# Fitting a nanobody to the sheet of a DUF4783 protein

The surface this nanobody covered was a stretch of beta sheet and its adjoining loops, a mix of aromatic, aliphatic and charged side chains. It belonged to a DUF4783 domain-containing protein from unclassified Bacteroidota. All structures and binding effects here were computed, not measured.

Target sequence: MGFTQTQTIPPVIINALKVGNAAELAKNFNTEVELVILETEEVYSKAQSEIILKDFFAKNKPNDFKILHQGGKEDSKYGIGNLSTSNNVFRVYFLLKMKNEKLLIHQLRIEDNDE

Starting nanobody: EVQLVESGGGLVQPGGSLRLSCAASGRTSRTLAMAWFRQAPGQEREFVAGIDWFLGDILYADSVRGRFTNSRDNSKNTLYLQMNSLRAEDTAVYYCAATTTVVEDLATILGAVNYWGQGTLVTVSS

The predicted pose of the binder on its target:
Amino acid sequence: MGFTQTQTIPPVIINALKVGNAAELAKNFNTEVELVILETEEVYSKAQSEIILKDFFAKNKPNDFKILHQGGKEDSKYGIGNLSTSNNVFRVYFLLKMKNEKLLIHQLRIEDNDE
Amino acid sequence: EVQLVESGGGLVQPGGSLRLSCAASGRTSRTLAMAWFRQAPGQEREFVAGIDWFLGDILYADSVRGRFTNSRDNSKNTLYLQMNSLRAEDTAVYYCAATTTVVEDLATILGAVNYWGQGTLVTVSS
């Protein structure tokens, strides 16, 4: 079986994570985003989330992002991947939901990739 | 590691109410879903209610739907189970559970549980 699901995470999100482009990533945010960074969990505006991610990427400069798992339905998709950076490899989870015919990031989680 | 500590159990009359709490500590950002299970003497542990923070799903066992409400206090990393209209058959040790993996169907969460609390006893008796 080549395919069990049809759909794809927008490549722009994957590329923005891979290069640590917080501004580009934020273009894909919902107006409010649940952001879980390491041990801090809070709902932020799109603008606040961009600032937080810019700081994170400045401290942990990405050099690669690889999807490990993805799934979901037509109007709600998720991805899980490893973000390789200058300091650590982080596990990244993101949840996309359809809004006005565009998949937008509603949740983004970044955690240490401990065994 | 994640540590889960339940509280709020006790003795209550039929028709009464209790609120259980599960305080999570440690590396709680890795937790993607949490659930309540219960176990009566001589019975297997059974699912009561679950919440998935990542996918946003909520599920209740049929036996408690409409009587129990699962909720979370994000600022305290605490999961609550509000139990109303309690019956004798609700008597059990209630356990908090947490997962660090995606569970696309909360009904199957038992197989994905990574952490268990020690449990809190609820007794519903006249």
């Amino acid at each position: 079986m080549g395919f069990t699901q049809t759909q794809t995470i927008p490549p722009v999100i994957i590329n923005a994570l891979k290069v640590g482009n917080a501004a580009e990533l934020a273009k894909n945010f919902n107006t409010e985003v649940e952001l879980v960074i390491l041990e801090t969990e809070e709902v932020y505006s799109k603008a606040q989330s961009e600032i937080i991610l810019k700081d994170f990427f400045a401290k942990n400069k990405p050099n690669d992002f690889k999807i490990l798992h993805q799934g979901g339905k037509e109007d709600s998709k998720y991805g899980i991947g490893n973000l390789s950076t200058s300091n650590n490899v982080f596990r990244v989870y993101f949840l996309l939901k359809m809004k006005n015919e565009k998949l937008l990031i509603h949740q983004l989680r970044i955690e240490d990739n401990d065994e | 590691e994640v540590q889960l500590v339940e509280s709020g159990g006790g003795l209550v009359q039929p028709g009464g109410s209790l609120r259980l709490s599960c305080a999570a500590s440690g590396r709680t950002s890795r937790t993607l879903a949490m659930a309540w299970f219960r176990q009566a003497p001589g019975q297997e542990r059974e699912f009561v209610a679950g919440i998935d923070w990542f996918l946003g799903d909520i599920l209740y066992a049929d036996s408690v739907r409409g009587r129990f409400t699962n909720s979370r206090d994000n600022s305290k990393n605490t999961l609550y189970l509000q139990m109303n209209s309690l019956r004798a058959e609700d008597t059990a040790v209630y356990y908090c559970a947490a997962t660090t993996t995606v569970v696309e169907d909360l009904a199957t969460i038992l197989g994905a549980v990574n952490y268990w609390g020690q449990g809190t006893l609820v007794t519903v008796s006249s």

Numbering runs sequentially along each chain, without an antibody scheme. At the start, the binder's CDR1 loop lay across target E39, Y93, R109 and E111, CDR2 met Y78, Y93 and Q107, and CDR3 reached Y78. Each round changed the best design so far, called the parent sequence.

## Round 1: G26S/T28V/S29K/L32P

G26S/T28V/S29K/L32P scored far below the starting sequence, and no reliable complex emerged. Binder T28 and S29 had hydrogen-bonded to target E39, while L32 had rested against target Y93 and R109. Proline may have distorted CDR1, but no single change could be blamed.

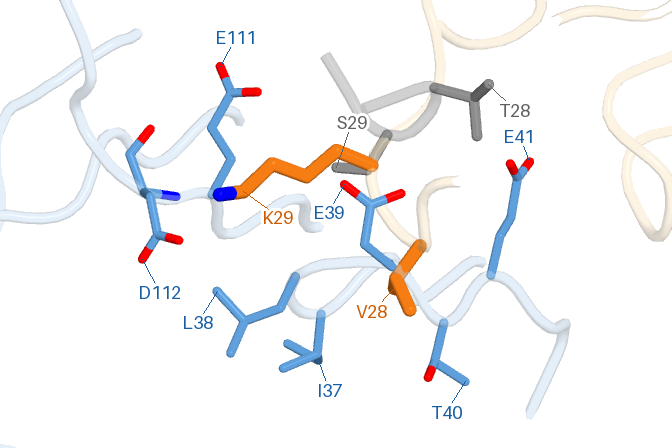
S29K and T28V overlaid on the earlier pose near target L38 and E39, with old side chains gray, new ones orange and target residues blue. Each close-up shows one of several predicted models, with close polar atoms joined by dashes; the discussion ignores those that don't recur across predictions.

## Round 2: G26R/R27T/S29F/T100D

G26R/R27T/S29F/T100D was predicted to diminish binding. The new R26 paired with target E39, and F29 met V36 and E39. However, binder R27's salt bridges to target D112 and D114 disappeared, as did the hydrogen bonds from binder S29 and W53. Those polar losses may have outweighed the gains.

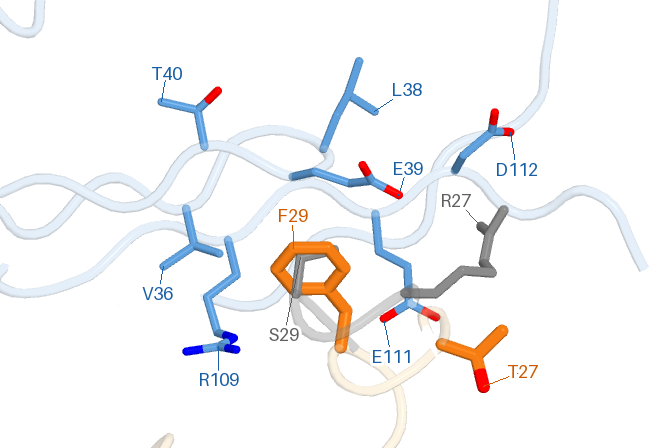
S29F and R27T with target V36, E39 and D112.

## Round 3: S29Y

S29Y outperformed the parent sequence in silico and was carried forward. Tyrosine gave up serine's hydrogen bonds to target L38 and E39 but lay against both residues, keeping the backbone hydrogen bond to R109. The ring probably covered this loop more fully. Elsewhere, binder F54 gained packing with target L95 and Q107, and binder K76 paired with target E34.

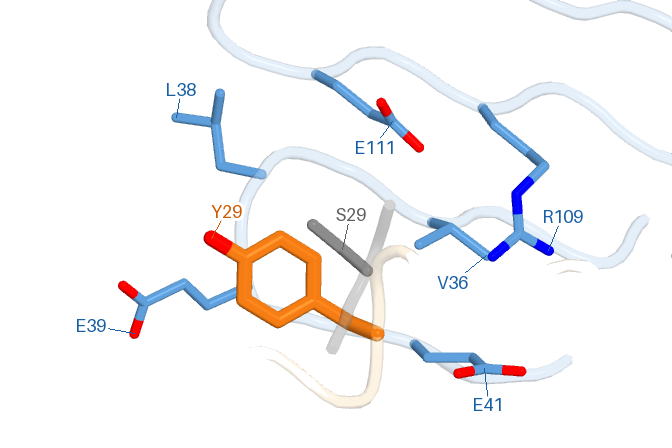
S29Y beside target L38, E39 and R109.

## Round 4: W53R

In CDR2, W53R scored level with the parent sequence and was not kept. Arginine retained the backbone hydrogen bond to target Q107 and added a salt bridge to E41, but approached the positively charged R109. Binder K76 also lost its bridges to target E34 and E41, so gains and costs may have cancelled.

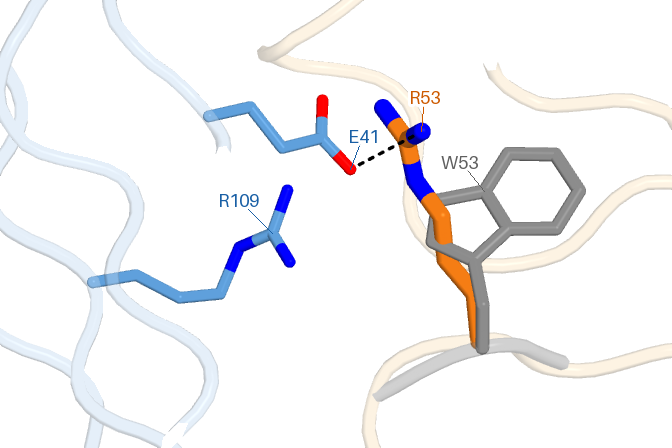
W53R with target E41 and R109.

## Round 5: T101D

The CDR3 change T101D was predicted to boost binding and joined the parent sequence. Neither residue made lasting contact with the target. Binder R30 gained a hydrogen bond to the backbone of target D112, but nothing at position 101 itself explained the improvement.

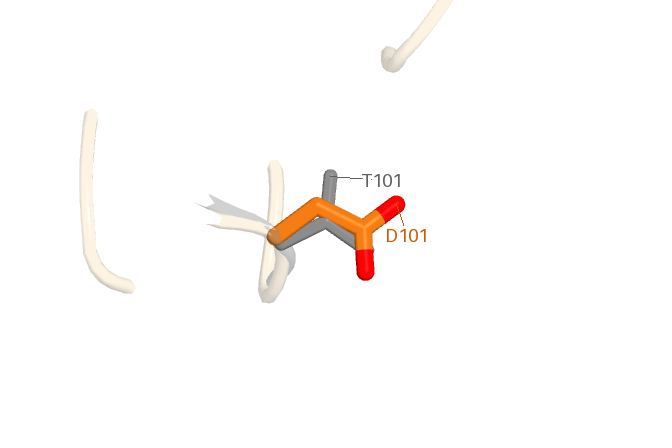
T101D, with no target residue near enough to draw.

## Round 6: L55F

L55F underperformed heavily in silico. The CDR2 leucine had leaned on target Y78, and with phenylalanine the binder could not be placed reliably. The larger ring may have been hard to accommodate in this version of the loop.

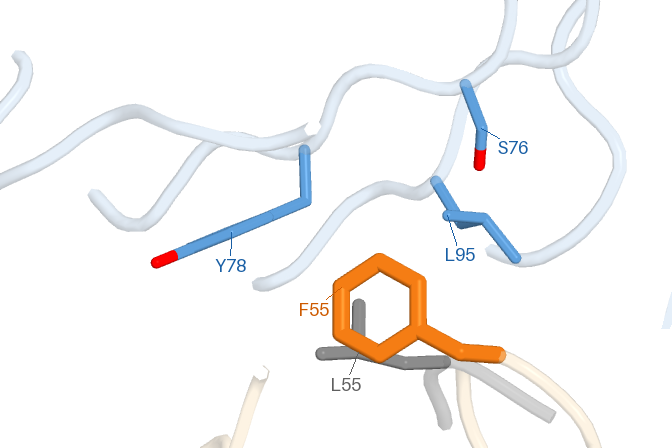
L55F overlaid on the earlier pose near target Y78 and L95.

## Round 7: R27K/L32P/F54Y/T100S

With R27K/L32P/F54Y/T100S, the design scored far below the parent sequence, and its placement became uncertain. Binder R27 and T100 had only grazed the target by this stage, whereas L32 and F54 had been well seated around target Y93. That made L32P and F54Y the likelier causes, though neither was isolated here.

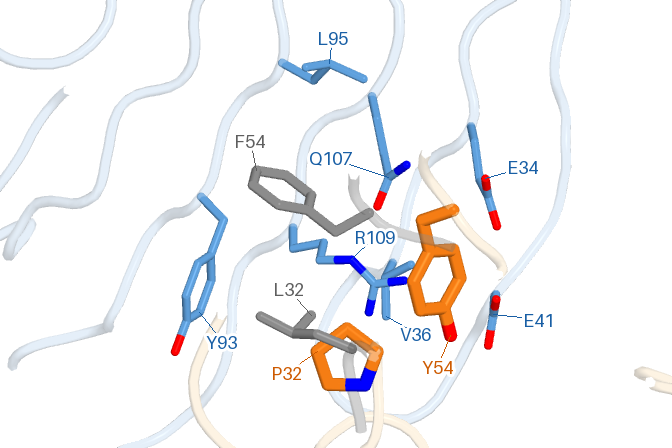
F54Y and L32P overlaid on the earlier pose near target Y93, L95 and R109.

## Round 8: F54L

F54L was predicted to diminish binding sharply. Phenylalanine had nestled among target Y78, Y93, F94, L95 and Q107, and leucine yielded no dependable binding mode. Hydrophobicity alone was apparently insufficient without the broad, flat ring.

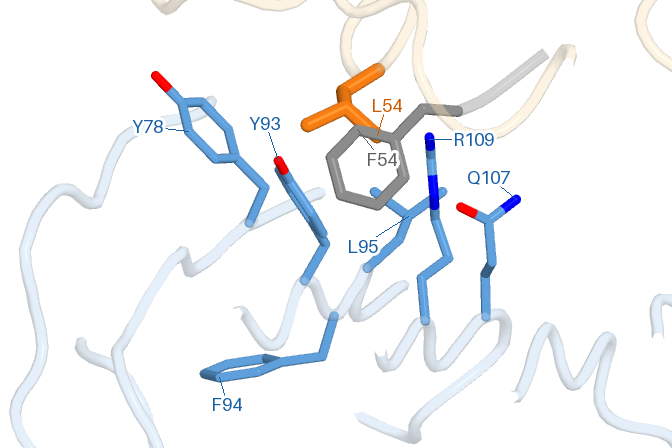
F54L among target Y78, Y93, F94 and L95.

## Round 9: V102L

V102L, in CDR3, scored far below the parent sequence. Valine had fitted against target Y78, I80 and Y93, while leucine reached only Y78. The backbone hydrogen bonds from binder Y29 and W53 to target R109 and Q107 also vanished, suggesting that the longer side chain unseated the other loops.

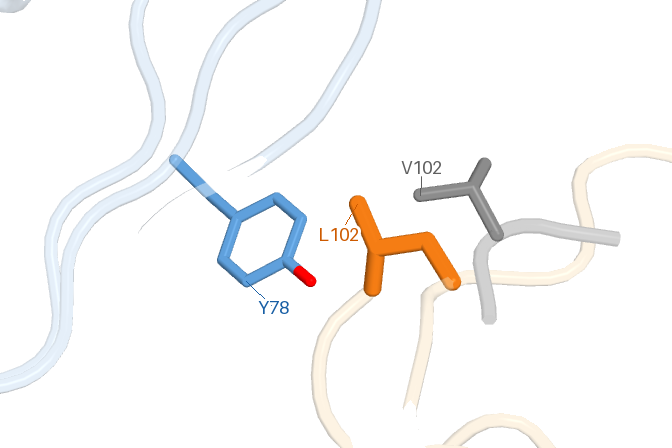
V102L near target Y78, with the old binder overlaid on the new pose.

## Round 10: L55V

A large predicted loss of binding followed L55V, which left no trustworthy model of the complex. Valine is shorter than leucine and branches nearer the backbone, so it may have fallen short of target Y78 or strained CDR2.

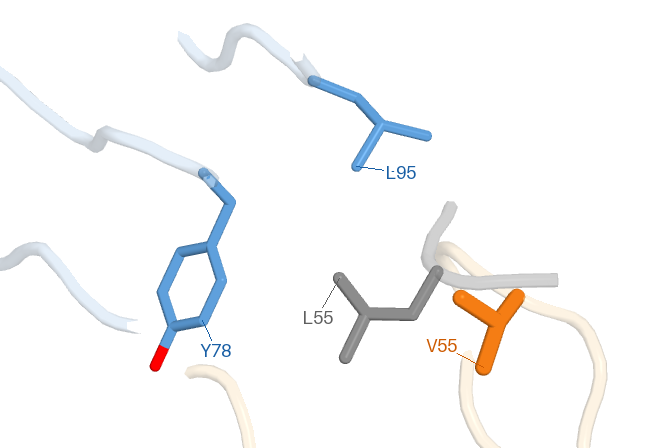
L55V beside target Y78 and L95.

## Round 11: T31I/D52N/W53R/G111S

T31I/D52N/W53R/G111S scored above the parent sequence, and all four changes were carried forward. R53 again bridged to target E41 near R109 and kept the backbone bond to Q107. Binder I31, like threonine, only brushed target R109, while binder positions 52 and 111 made no stable contact before or after. Since W53R alone had been neutral in an earlier parent sequence, the gain probably depended on its companions or the new background.

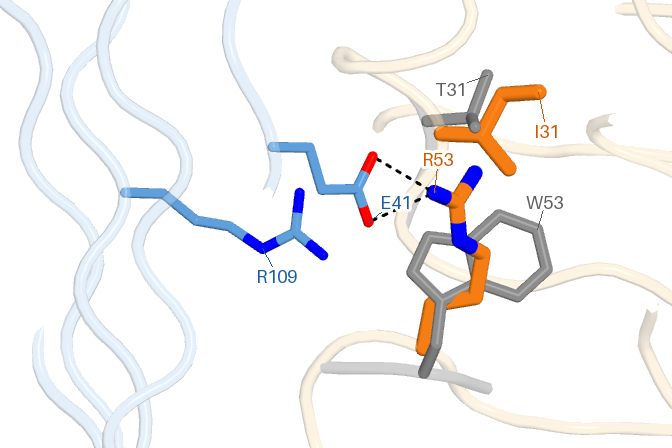
W53R and T31I with target E41 and R109.

## Round 12: L55P

L55P underperformed in silico. The binder adopted a different pose, exchanging leucine's contact with target Y78 for glancing approaches to E34, E41, Q107 and R109. Proline's restricted backbone may have reshaped CDR2.

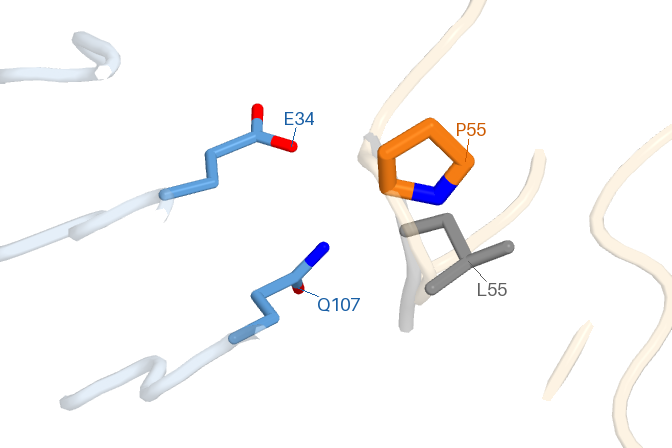
L55P near target E34 and Q107, with the old binder overlaid on the new pose.

## Round 13: F54I

F54I scored far below the parent sequence and gave no credible docked structure. Like leucine, isoleucine probably could not reproduce the ring's spread across target Y78, Y93, F94 and L95.

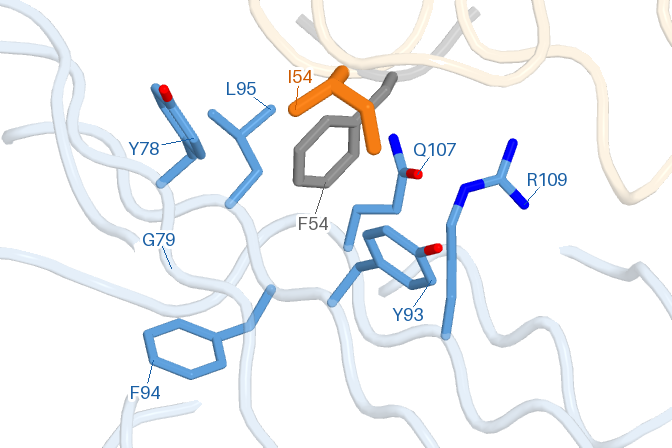
F54I among target Y78, Y93, F94 and L95.

## Round 14: I31D

The CDR1 change I31D was predicted to diminish binding greatly, leaving the complex unresolved. Isoleucine had only skimmed target R109, so lost contacts did not explain the drop. One possibility is that aspartate was repelled by target E41 and E111.

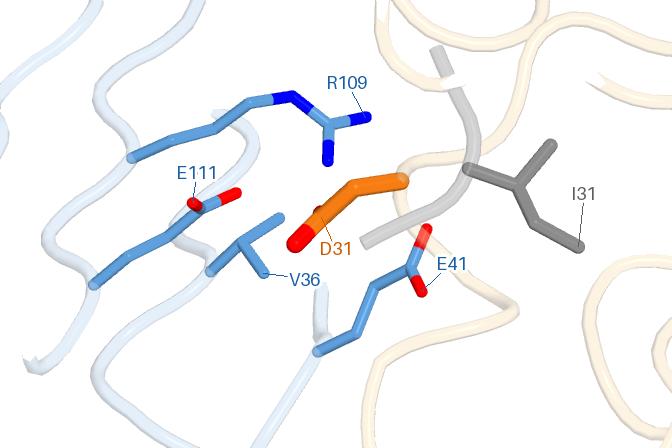
I31D overlaid on the earlier pose near target E41, R109 and E111.

## Round 15: F54Y

On its own, F54Y underperformed by a wide margin in silico, and the binder found no reliable position. Tyrosine adds only a hydroxyl, so the site formed by target Y78, Y93, F94 and L95 may have lacked the room or a partner for that polar group.

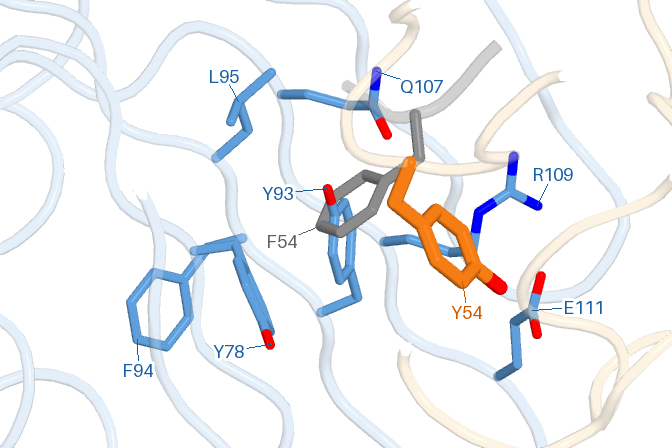
F54Y with target Y78, Y93, F94 and L95.

## Round 16: T100S

T100S left predicted binding essentially unchanged and was not adopted. Both side chains made only marginal contact with target Y93, so threonine's extra methyl group probably mattered little at this CDR3 position.

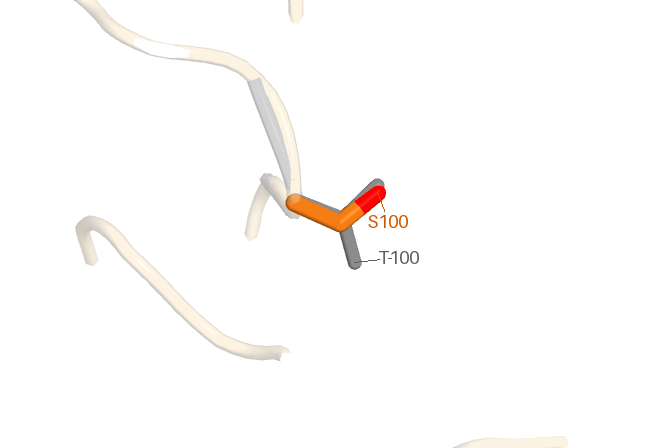
T100S, with no target residue close enough to show.

## Round 17: L55F

Applied to the newer parent sequence, L55F scored about the same and was not kept. The ring held target Y78 and added L95, and binder F54 gained contact with target R109, but binder R53 lost its backbone bond to target Q107. The contrast with round 6 suggested that the round 11 changes had made the ring tolerable.

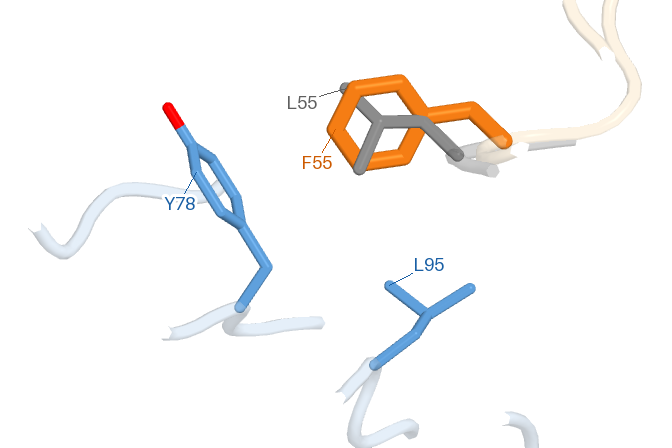
L55F beside target Y78 and L95.

## Round 18: Y29K/L32I/F54N/L55R

Y29K/L32I/F54N/L55R scored far below the parent sequence, with no convincing complex. The original residues had together covered the target from L38 and E39 to Y78 and Y93. Making most of them polar or charged probably dismantled that packing, though their separate effects remained unknown.

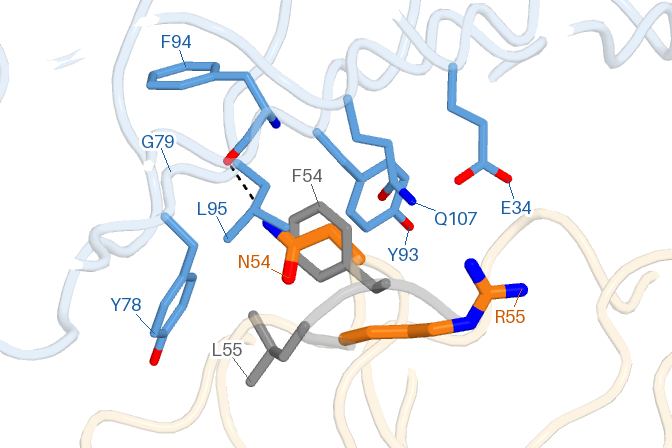
F54N and L55R near target Y78, Y93 and L95.

## The final design

The best design came from round 11 and scored far above the start, with a confidently predicted interface. It carried S29Y/T31I/D52N/W53R/T101D/G111S.

Final nanobody: EVQLVESGGGLVQPGGSLRLSCAASGRTYRILAMAWFRQAPGQEREFVAGINRFLGDILYADSVRGRFTNSRDNSKNTLYLQMNSLRAEDTAVYYCAATTDVVEDLATILSAVNYWGQGTLVTVSS

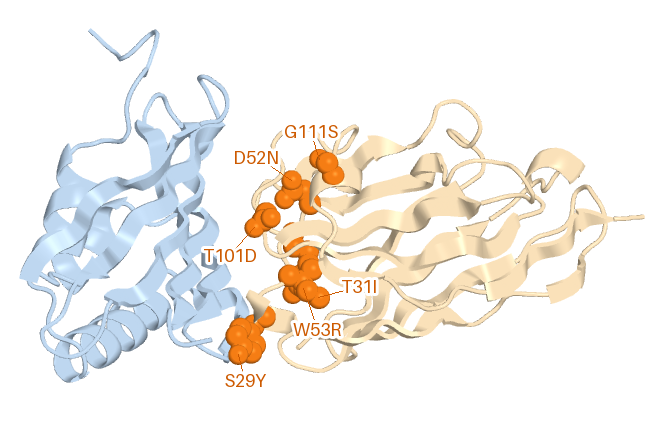
The final complex, with the target pale blue, the binder pale orange and side chains that differ from the start as orange spheres.

## What this target wants from a binder

The predictions favored a closely fitted hydrophobic center over target Y78, I80, Y93, F94 and L95. Phenylalanine at binder position 54 did far better than leucine, isoleucine or tyrosine, and compact valine at 102 far better than leucine. Leucine was the dependable choice at 55, where phenylalanine was tolerated only in the later background. Binder L32 covered target Y93 and R109, and binder E104 hydrogen-bonded to target Y78, though neither was tested alone.

Around that center, the models favored tyrosine at binder position 29, against target L38 and E39. Binder R30 and R53 paired with target E111 and E41, respectively, although R53 alone brought no gain. Backbone hydrogen bonds to target Q107 and R109 completed the interface.

The changes to avoid, by these predictions, were replacing F54, lengthening V102, putting valine or proline at 55, and placing aspartate at 31. Proline at 32 was also suspect, but it appeared only alongside other changes.